# Side-chain requirements for a nanobody against a coral kinase

An acidic protein surface poses a chemical problem: its carboxylates need water or polar partners, while neighbouring nonpolar patches favor burial. The site studied here, on the probable serine/threonine kinase gdt4 of *Paramuricea clavata*, combined helical glutamates with loops of mixed character. All structures and effects on binding came from computational prediction, not experiment.

Target sequence: MECYGIDGRSITLAEAAETSMFTSERQWVDVLLACAKAISQIHTKGYINCDLKGDNIVINKVNKGFYPIVIDFGKMQKACEAKIKKLSTVEQEKYNKYHKHIAPEVVQGTHPPTKASDIYAFGLVISLICFYHKIENLRLIAVTCINGTPERRHTIDQIIDQLQSL

Starting nanobody: EVQLVESGGGVVQPGGSLRLSCVASRIISSLSTMAWYRQTPGNQRDWLATILRRGRLFYADSVKGRFTVSRDNAKNTVYLQMNSLRPEDTALYYCRDVRNDYWGQGTLVTVSS

Modelled complex:
Amino acid sequence: MECYGIDGRSITLAEAAETSMFTSERQWVDVLLACAKAISQIHTKGYINCDLKGDNIVINKVNKGFYPIVIDFGKMQKACEAKIKKLSTVEQEKYNKYHKHIAPEVVQGTHPPTKASDIYAFGLVISLICFYHKIENLRLIAVTCINGTPERRHTIDQIIDQLQSL
Amino acid sequence: EVQLVESGGGVVQPGGSLRLSCVASRIISSLSTMAWYRQTPGNQRDWLATILRRGRLFYADSVKGRFTVSRDNAKNTVYLQMNSLRPEDTALYYCRDVRNDYWGQGTLVTVSS
């Protein structure tokens, strides 16, 4: 049996988090681990996603659960080619209000997008799940992703290790 | 203080139909993601259905095809239409404002011959 929406369209991670179609820590750890492994593959190749959020992760059914199968790569770029973009004060306020998955150092123009800014965005995905499902072990992992100092954030491989230890 | 009030529960025979309502108080100025759950004594609440703020619908397999969620935003009301009711649908039915984690007090549905 499939856990698609009534209209036959695929389901995003953000939509799944708002429902109770799965609520257990194990189920969410498995979903996040699959996401983290996909991110690790692009980071290993020197790429960054730049628009990682629950709305851009499509979940599909696999045996005994849900497994993310598609992360939207429409804004993917090589990390070495990423540029600082200076935003006006008005633009920064819009990002802080409507695009919270964008890392603060990117919005502020002190850094270009990096692997660490992808980690910040992934941390907000984890935080969303923790908010709806009250999974403390995931909240502790999310904290390691969202440090205001990008160099202090965990790498994707450290996050994979954390998820696997659960 | 926010209140969700379920109504429309009652006694119905197997195969029958019932429509539940969930009215949100004035503090909820517009409905967000709303969901229906049910609970039998001694068990955890079971998720039944969710209607997202923009209207997309999700159902548990146990009720898919028999239950329908709808909403009337002008009345701050969410509905659960229950058809082809079975004795195992007997439970206390709750609505929930998912984003704010508000719950109603529940309305009892009894399906018995």
């Amino acid at each position: 049996m499939e856990c698609y929406g009534i209209d036959g369209r695929s389901i995003t991670l953000a939509e799944a988090a708002e429902t109770s179609m799965f609520t257990s820590e194990r189920q969410w750890v498995d979903v996040l681990l699959a996401c983290a492994k996909a991110i690790s593959q692009i980071h290993t190749k020197g790429y960054i996603n730049c628009d990682l959020k629950g709305d851009n992760i499509v979940i599909n059914k696999v045996n005994k659960g849900f497994y993310p199968i598609v992360i939207d790569f429409g804004k993917m770029q090589k990390a070495c080619e990423a540029k600082i973009k200076k935003l006006s004060t008005v633009e920064q306020e819009k990002y802080n209000k409507y695009h919270k998955h964008i890392a603060p150092e990117v919005v502020q123009g002190t850094h270009p997008p990096t692997k660490a800014s992808d980690i910040y965005a992934f941390g907000l995905v984890i935080s969303l799940i923790c908010f709806y499902h009250k999974i403390e072990n995931l909240r502790l992992i999310a904290v390691t992703c969202i440090n205001g100092t990008p160099e202090r954030r965990h790498t994707i491989d450290q996050i994979i290790d954390q998820l696997q230890s659960l | 203080e926010v209140q969700l009030v379920e109504s429309g529960g009652g006694v119905v025979q197997p195969g029958g139909s019932l429509r539940l309502s969930c009215v949100a108080s004035r503090i909820i100025s517009s409905l967000s993601t709303m969901a229906w759950y049910r609970q039998t004594p001694g068990n955890q609440r079971d998720w039944l259905a969710t209607i997202l703020r923009r209207g997309r619908l999700f159902y548990a397999d146990s009720v898919k095809g028999r239950f329908t969620v709808s909403r009337d935003n002008a009345k701050n009301t969410v509905y659960l239409q229950m058809n082809s009711l079975r004795p195992e649908d007997t439970a206390l039915y709750y609505c929930r404002d998912v984003r704010n984690d508000y719950w109603g007090q529940g309305t009892l549905v009894t399906v018995s011959s």

Numbering was sequential along each chain, not by an antibody scheme. Every mutation was in the nanobody, and each variant was compared with the template, the best design up to that point.

## Leucine 52 to aspartate, leucine 57 to phenylalanine, arginine 96 to glutamate

Predicted affinity fell sharply, and no reliable pose emerged. In CDR2, Leu52 had packed against target Glu15 and Glu18, which would plausibly repel an aspartate. Leu57 had contacted target Ile6, while Arg96 in CDR3 had only grazed the target.

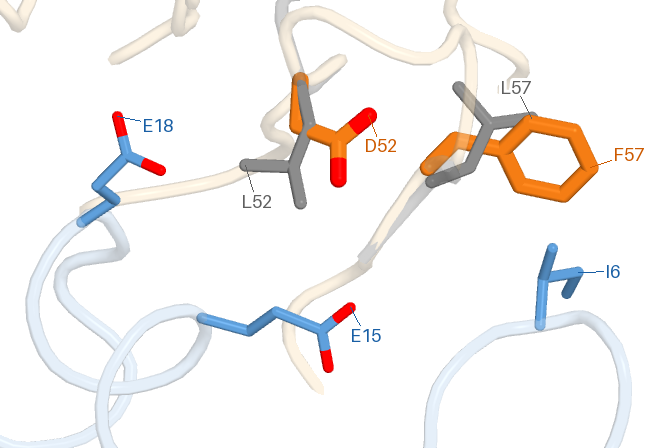
Leucine 52 to aspartate and leucine 57 to phenylalanine, overlaid on the template pose near target Ile6, Glu15 and Glu18 (old side chains gray, new orange, target blue). The close-ups each come from a single predicted structure, whose polar contacts are dashed; the text follows the consensus of the predictions, so the two can differ.

## Threonine 50 to lysine, arginine 99 to lysine

This pair was predicted to be strongly deleterious, leaving the binding mode uncertain. CDR2 Thr50 had rested on target Thr19, perhaps with little room for lysine. CDR3 Arg99 had formed a salt bridge with target Glu18.

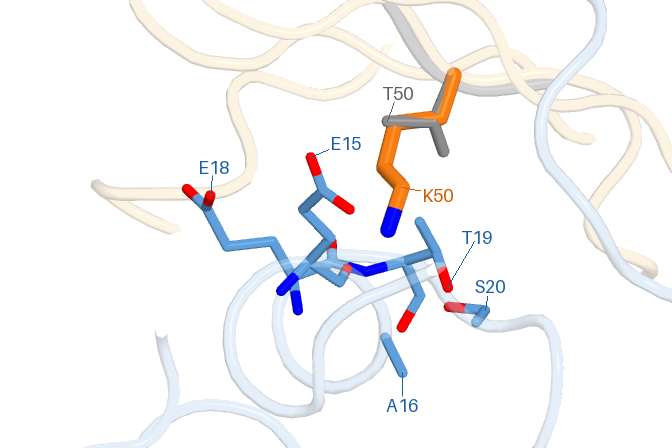
Threonine 50 to lysine, overlaid on the template pose near target Glu18 and Thr19.

## Leucine 52 to phenylalanine, phenylalanine 58 to methionine, valine 98 to isoleucine

The variant underperformed badly in silico and had no dependable pose. CDR2 Phe58 had covered target Gly5, Ile11, Glu15, Thr19 and Met21, and CDR3 Val98 had met target Tyr132. All replacements were hydrophobic, suggesting that shape mattered.

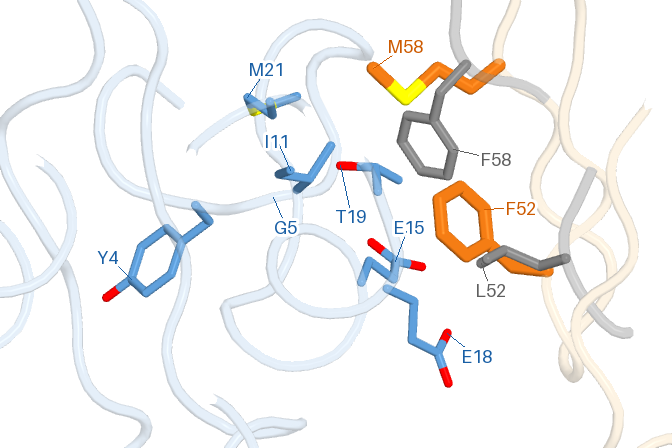
Phenylalanine 58 to methionine and leucine 52 to phenylalanine near target Ile11, Glu15 and Thr19.

## Threonine 33 to alanine, phenylalanine 58 to isoleucine, tyrosine 59 to glycine

These mutations were predicted to boost binding and entered the template. Ala33 in CDR1 gave up threonine's hydrogen bond to target Glu18, Ile58 kept only target Ile11, Glu15 and Thr19, and Gly59 largely released target Ile6. Meanwhile, framework Asp61 gained a salt bridge to target Lys61, and nanobody Arg99 packed against target Phe131. Smaller side chains may have let the nanobody settle differently, though none could be credited individually.

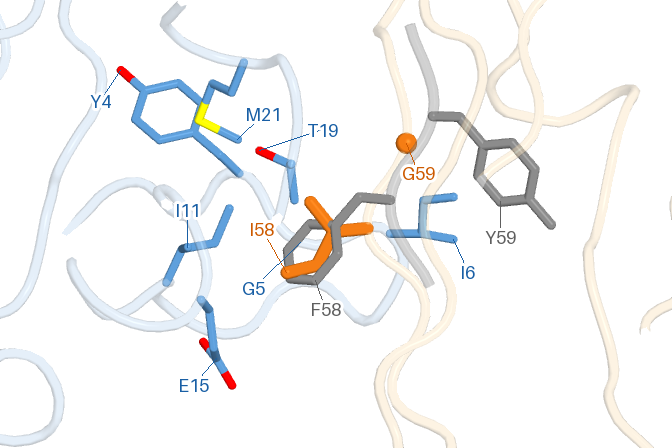
Phenylalanine 58 to isoleucine and tyrosine 59 to glycine near target Ile6, Ile11 and Thr19.

## Leucine 52 to phenylalanine, glycine 59 to tyrosine

Predicted affinity fell, and the pose changed. Phe52 added target Ile11 to leucine's glutamate contacts, but the restored Tyr59 merely brushed target Arg9. The added bulk may have displaced CDR2.

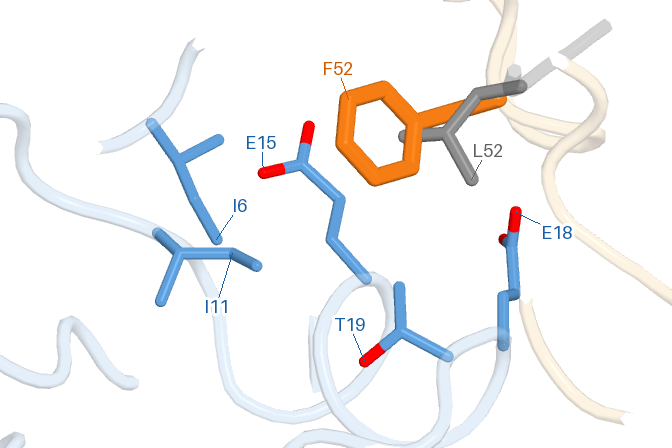
Leucine 52 to phenylalanine near target Ile11, Glu15 and Glu18.

## Leucine 52 to arginine, arginine 56 to lysine

Binding was predicted to diminish greatly, with no credible pose. CDR2 Arg56 had bridged target Asp7 and Glu15 and hydrogen-bonded to the backbone of target Arg9 and Ser10, a network that lysine's single amine could hardly reproduce. Offering the glutamates a positive charge at position 52 evidently did not compensate.

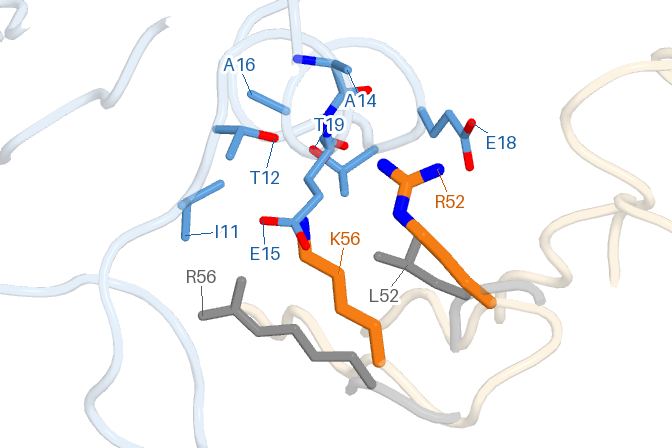
Arginine 56 to lysine and leucine 52 to arginine, overlaid on the template pose near target Glu15 and Glu18.

## Serine 29 to phenylalanine, leucine 31 to aspartate

The pair outperformed the template in silico and was carried forward. Neither CDR1 position touched the target consistently, before or after. Framework Asp61 came near the like-charged target Glu2, so the contacts did not explain the gain.

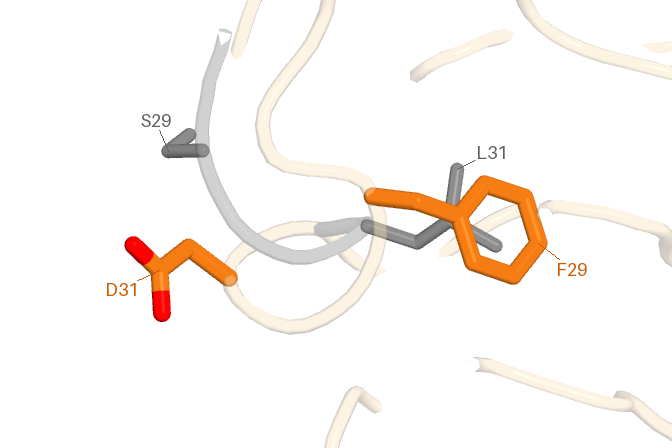
Serine 29 to phenylalanine and leucine 31 to aspartate, with the old nanobody overlaid on the new pose and no target residue close enough to draw.

## Arginine 56 to tyrosine, valine 98 to glutamate, arginine 99 to aspartate

A steep drop in affinity was predicted, and the pose was unresolved. Tyrosine could not supply the salt bridges of Arg56. Val98 had packed against target Glu18 and Tyr132, so the new CDR3 carboxylates probably faced repulsion.

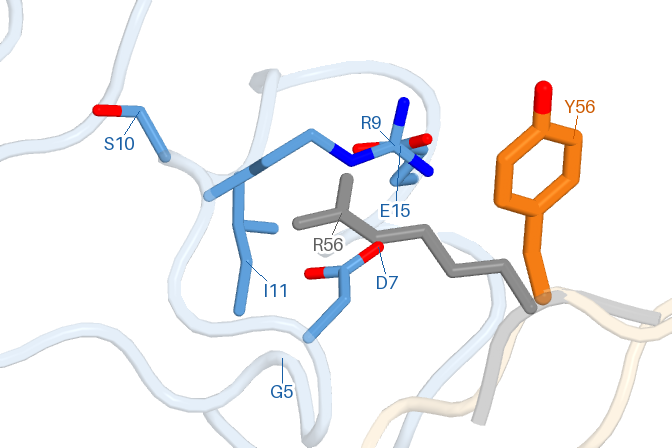
Arginine 56 to tyrosine, overlaid on the template pose near target Asp7, Arg9 and Glu15.

## Leucine 52 to tryptophan, aspartate 101 to tyrosine

The combination was predicted to be highly deleterious and could not be placed reliably. Tryptophan may have been too large for leucine's position against target Glu15 and Glu18. CDR3 Asp101 had made no persistent contact, although an indirect role remained possible.

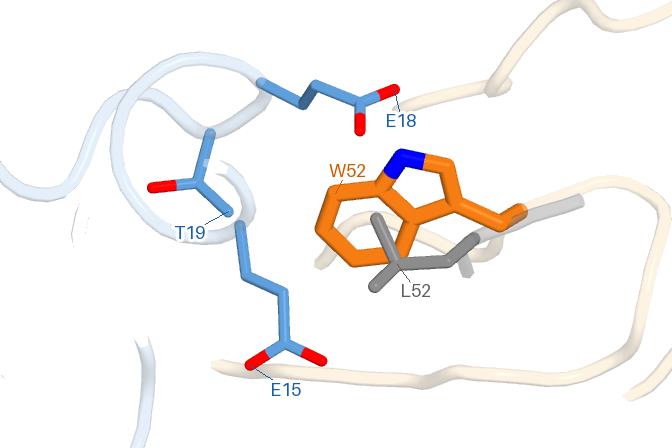
Leucine 52 to tryptophan, overlaid on the template pose near target Glu15, Glu18 and Thr19.

## Alanine 33 to isoleucine, isoleucine 58 to phenylalanine, glycine 59 to tyrosine

This variant underperformed by a wide margin in silico. Ile33 packed against target Glu18, Phe58 spread back over target Gly5 and Met21, and Tyr59 regained target Ile6. However, the backbone hydrogen bond that Gly59 had by then formed with target Tyr4 disappeared, as did packing of nanobody Trp47 on target Thr19 and Leu52 on target Glu18. Larger side chains apparently won local contacts at their neighbours' expense.

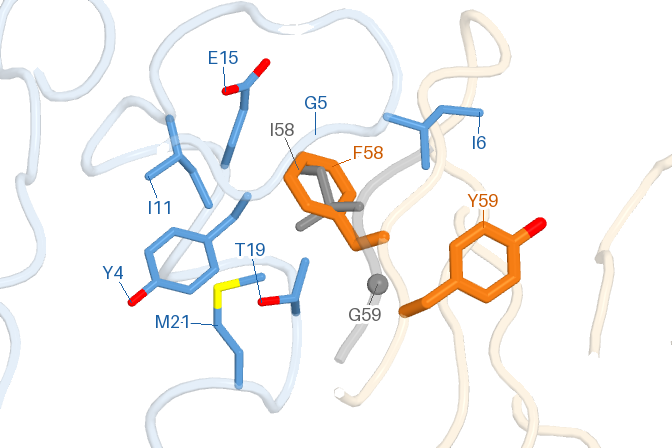
Isoleucine 58 to phenylalanine and glycine 59 to tyrosine near target Tyr4, Ile6 and Met21.

## Arginine 56 to tryptophan, glycine 59 to asparagine, arginine 99 to histidine

Predicted affinity fell steeply, without a trustworthy pose. Tryptophan removed the charge facing target Asp7 and Glu15, and asparagine may have disturbed the backbone pairing with target Tyr4. Arg99 had only skimmed target Phe131 and Tyr132 in this template.

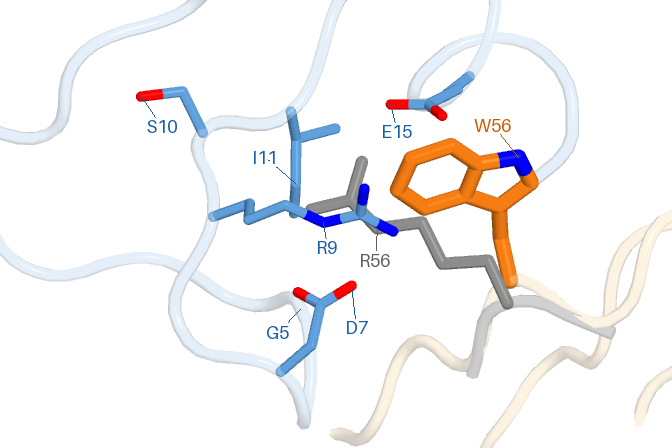
Arginine 56 to tryptophan, overlaid on the template pose near target Asp7, Ser10 and Glu15.

## Arginine 56 to threonine, isoleucine 58 to valine

These mutations were predicted to diminish binding severely. Thr56 hydrogen-bonded to target Arg9 but made no salt bridge, while Val58 kept target Thr19 and exchanged Tyr4 and Ile11 for Cys3. Framework Tyr37 and Trp47 lost packing along target Thr19 to Met21. A new salt bridge from nanobody Arg53 to target Glu18 apparently could not offset these losses.

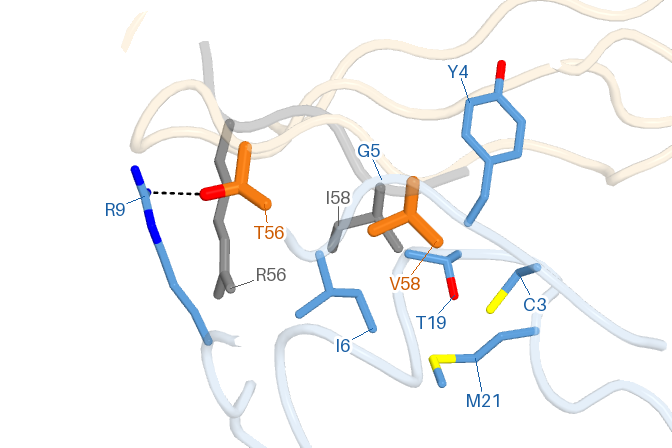
Arginine 56 to threonine and isoleucine 58 to valine near target Cys3, Arg9 and Thr19.

## Isoleucine 58 to arginine, valine 98 to histidine, arginine 99 to tyrosine

The variant fared far worse in silico, with no convincing pose. Arginine probably suited the largely nonpolar patch of target Tyr4, Ile11 and Thr19 poorly. The CDR3 rings may also have crowded target Tyr132.

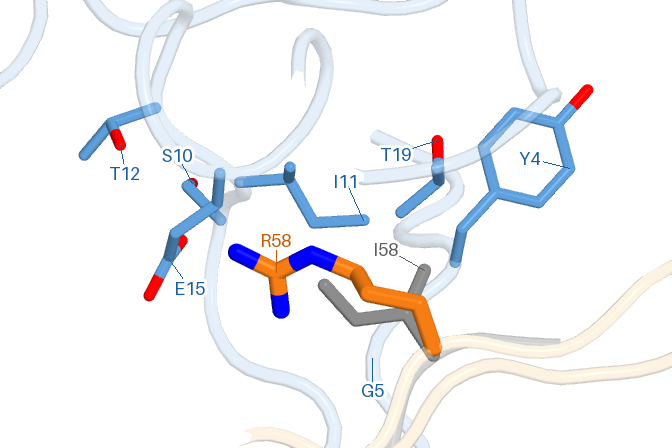
Isoleucine 58 to arginine, overlaid on the template pose near target Tyr4, Ile11 and Thr19.

## Serine 32 to threonine, arginine 54 to asparagine

Predicted affinity rose, and both mutations joined the template. Neither position 32 in CDR1 nor 54 in CDR2 held a stable target contact in either form, leaving the improvement unexplained.

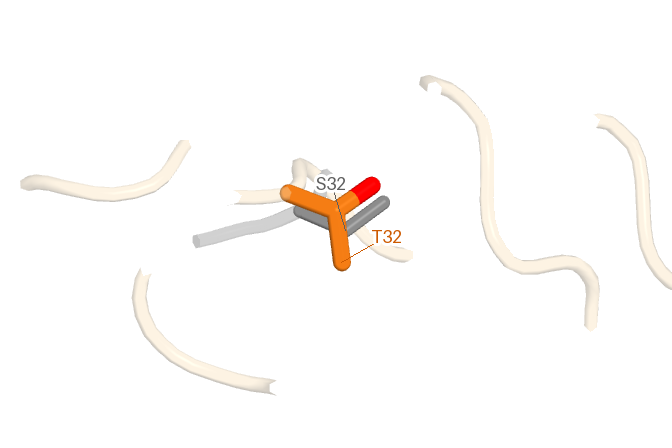
Serine 32 to threonine, with no target residue close enough to draw.

## Alanine 33 to aspartate, leucine 57 to glutamate, arginine 99 to glycine

The set was predicted to be strongly deleterious and yielded no reliable complex. Aspartate would have approached target Glu18, glutamate put charge against target Ile6, and glycine removed the side chain resting on target Phe131. Each could have contributed.

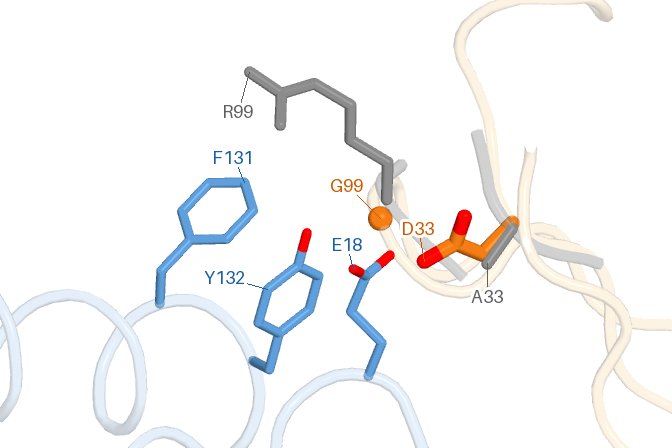
Arginine 99 to glycine and alanine 33 to aspartate, overlaid on the template pose near target Glu18 and Phe131.

## Arginine 56 to lysine, leucine 57 to phenylalanine

Binding was predicted to diminish. Lys56 retained the salt bridge to target Glu15 but lost target Asp7 and the backbone hydrogen bonds. Phe57 scarcely reached target Ile6, forfeiting leucine's packing and backbone hydrogen bond. Conserving charge and hydrophobicity seemed insufficient.

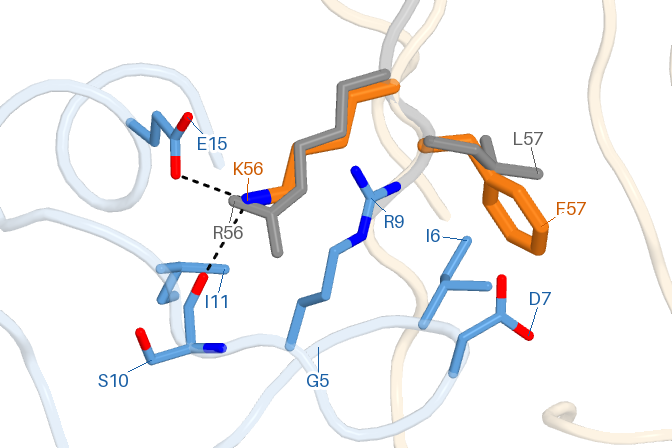
Arginine 56 to lysine and leucine 57 to phenylalanine near target Ile6, Asp7 and Glu15.

## The resulting design and the site's preferences

The best design carried Phe29, Asp31, Thr32, Ala33, Asn54, Ile58 and Gly59. It far outperformed the starting nanobody in silico, with a confidently modelled interface.

Final nanobody: EVQLVESGGGVVQPGGSLRLSCVASRIIFSDTAMAWYRQTPGNQRDWLATILRNGRLIGADSVKGRFTVSRDNAKNTVYLQMNSLRPEDTALYYCRDVRNDYWGQGTLVTVSS

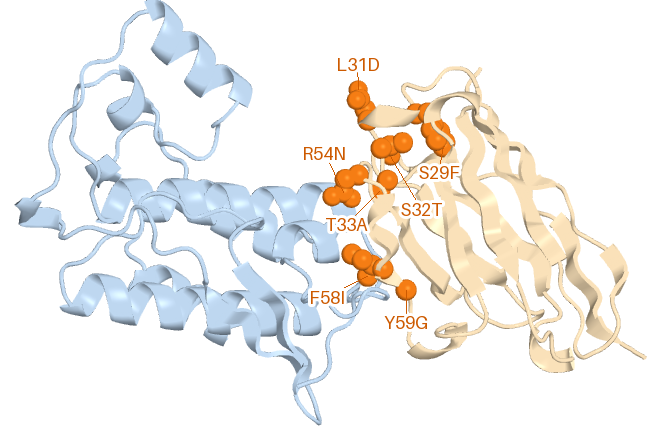
The final complex, with the target pale blue, the nanobody pale orange and mutated side chains as orange spheres.

Because mutations were always combined, individual preferences remained inferences. The predictions favored arginine at nanobody position 56, linking target Asp7, Glu15 and the loop backbone despite the nearby positive Arg9. Around it, they favored medium aliphatic side chains: Leu52 against the target's helical glutamates, Leu57 on target Ile6, and Ile58 on target Ile11, Glu15 and Thr19, with small residues at 33 and 59.

Nanobody Tyr37, Trp47 and Thr50 held the target segment from Thr19 to Met21, Val98 and Arg99 covered target Tyr132 and Phe131, and Asp61 paired with target Lys61. The predictions argued against replacing Arg56, placing aromatic bulk at 52 or 57 to 59, and introducing carboxylates beside target Glu15 and Glu18.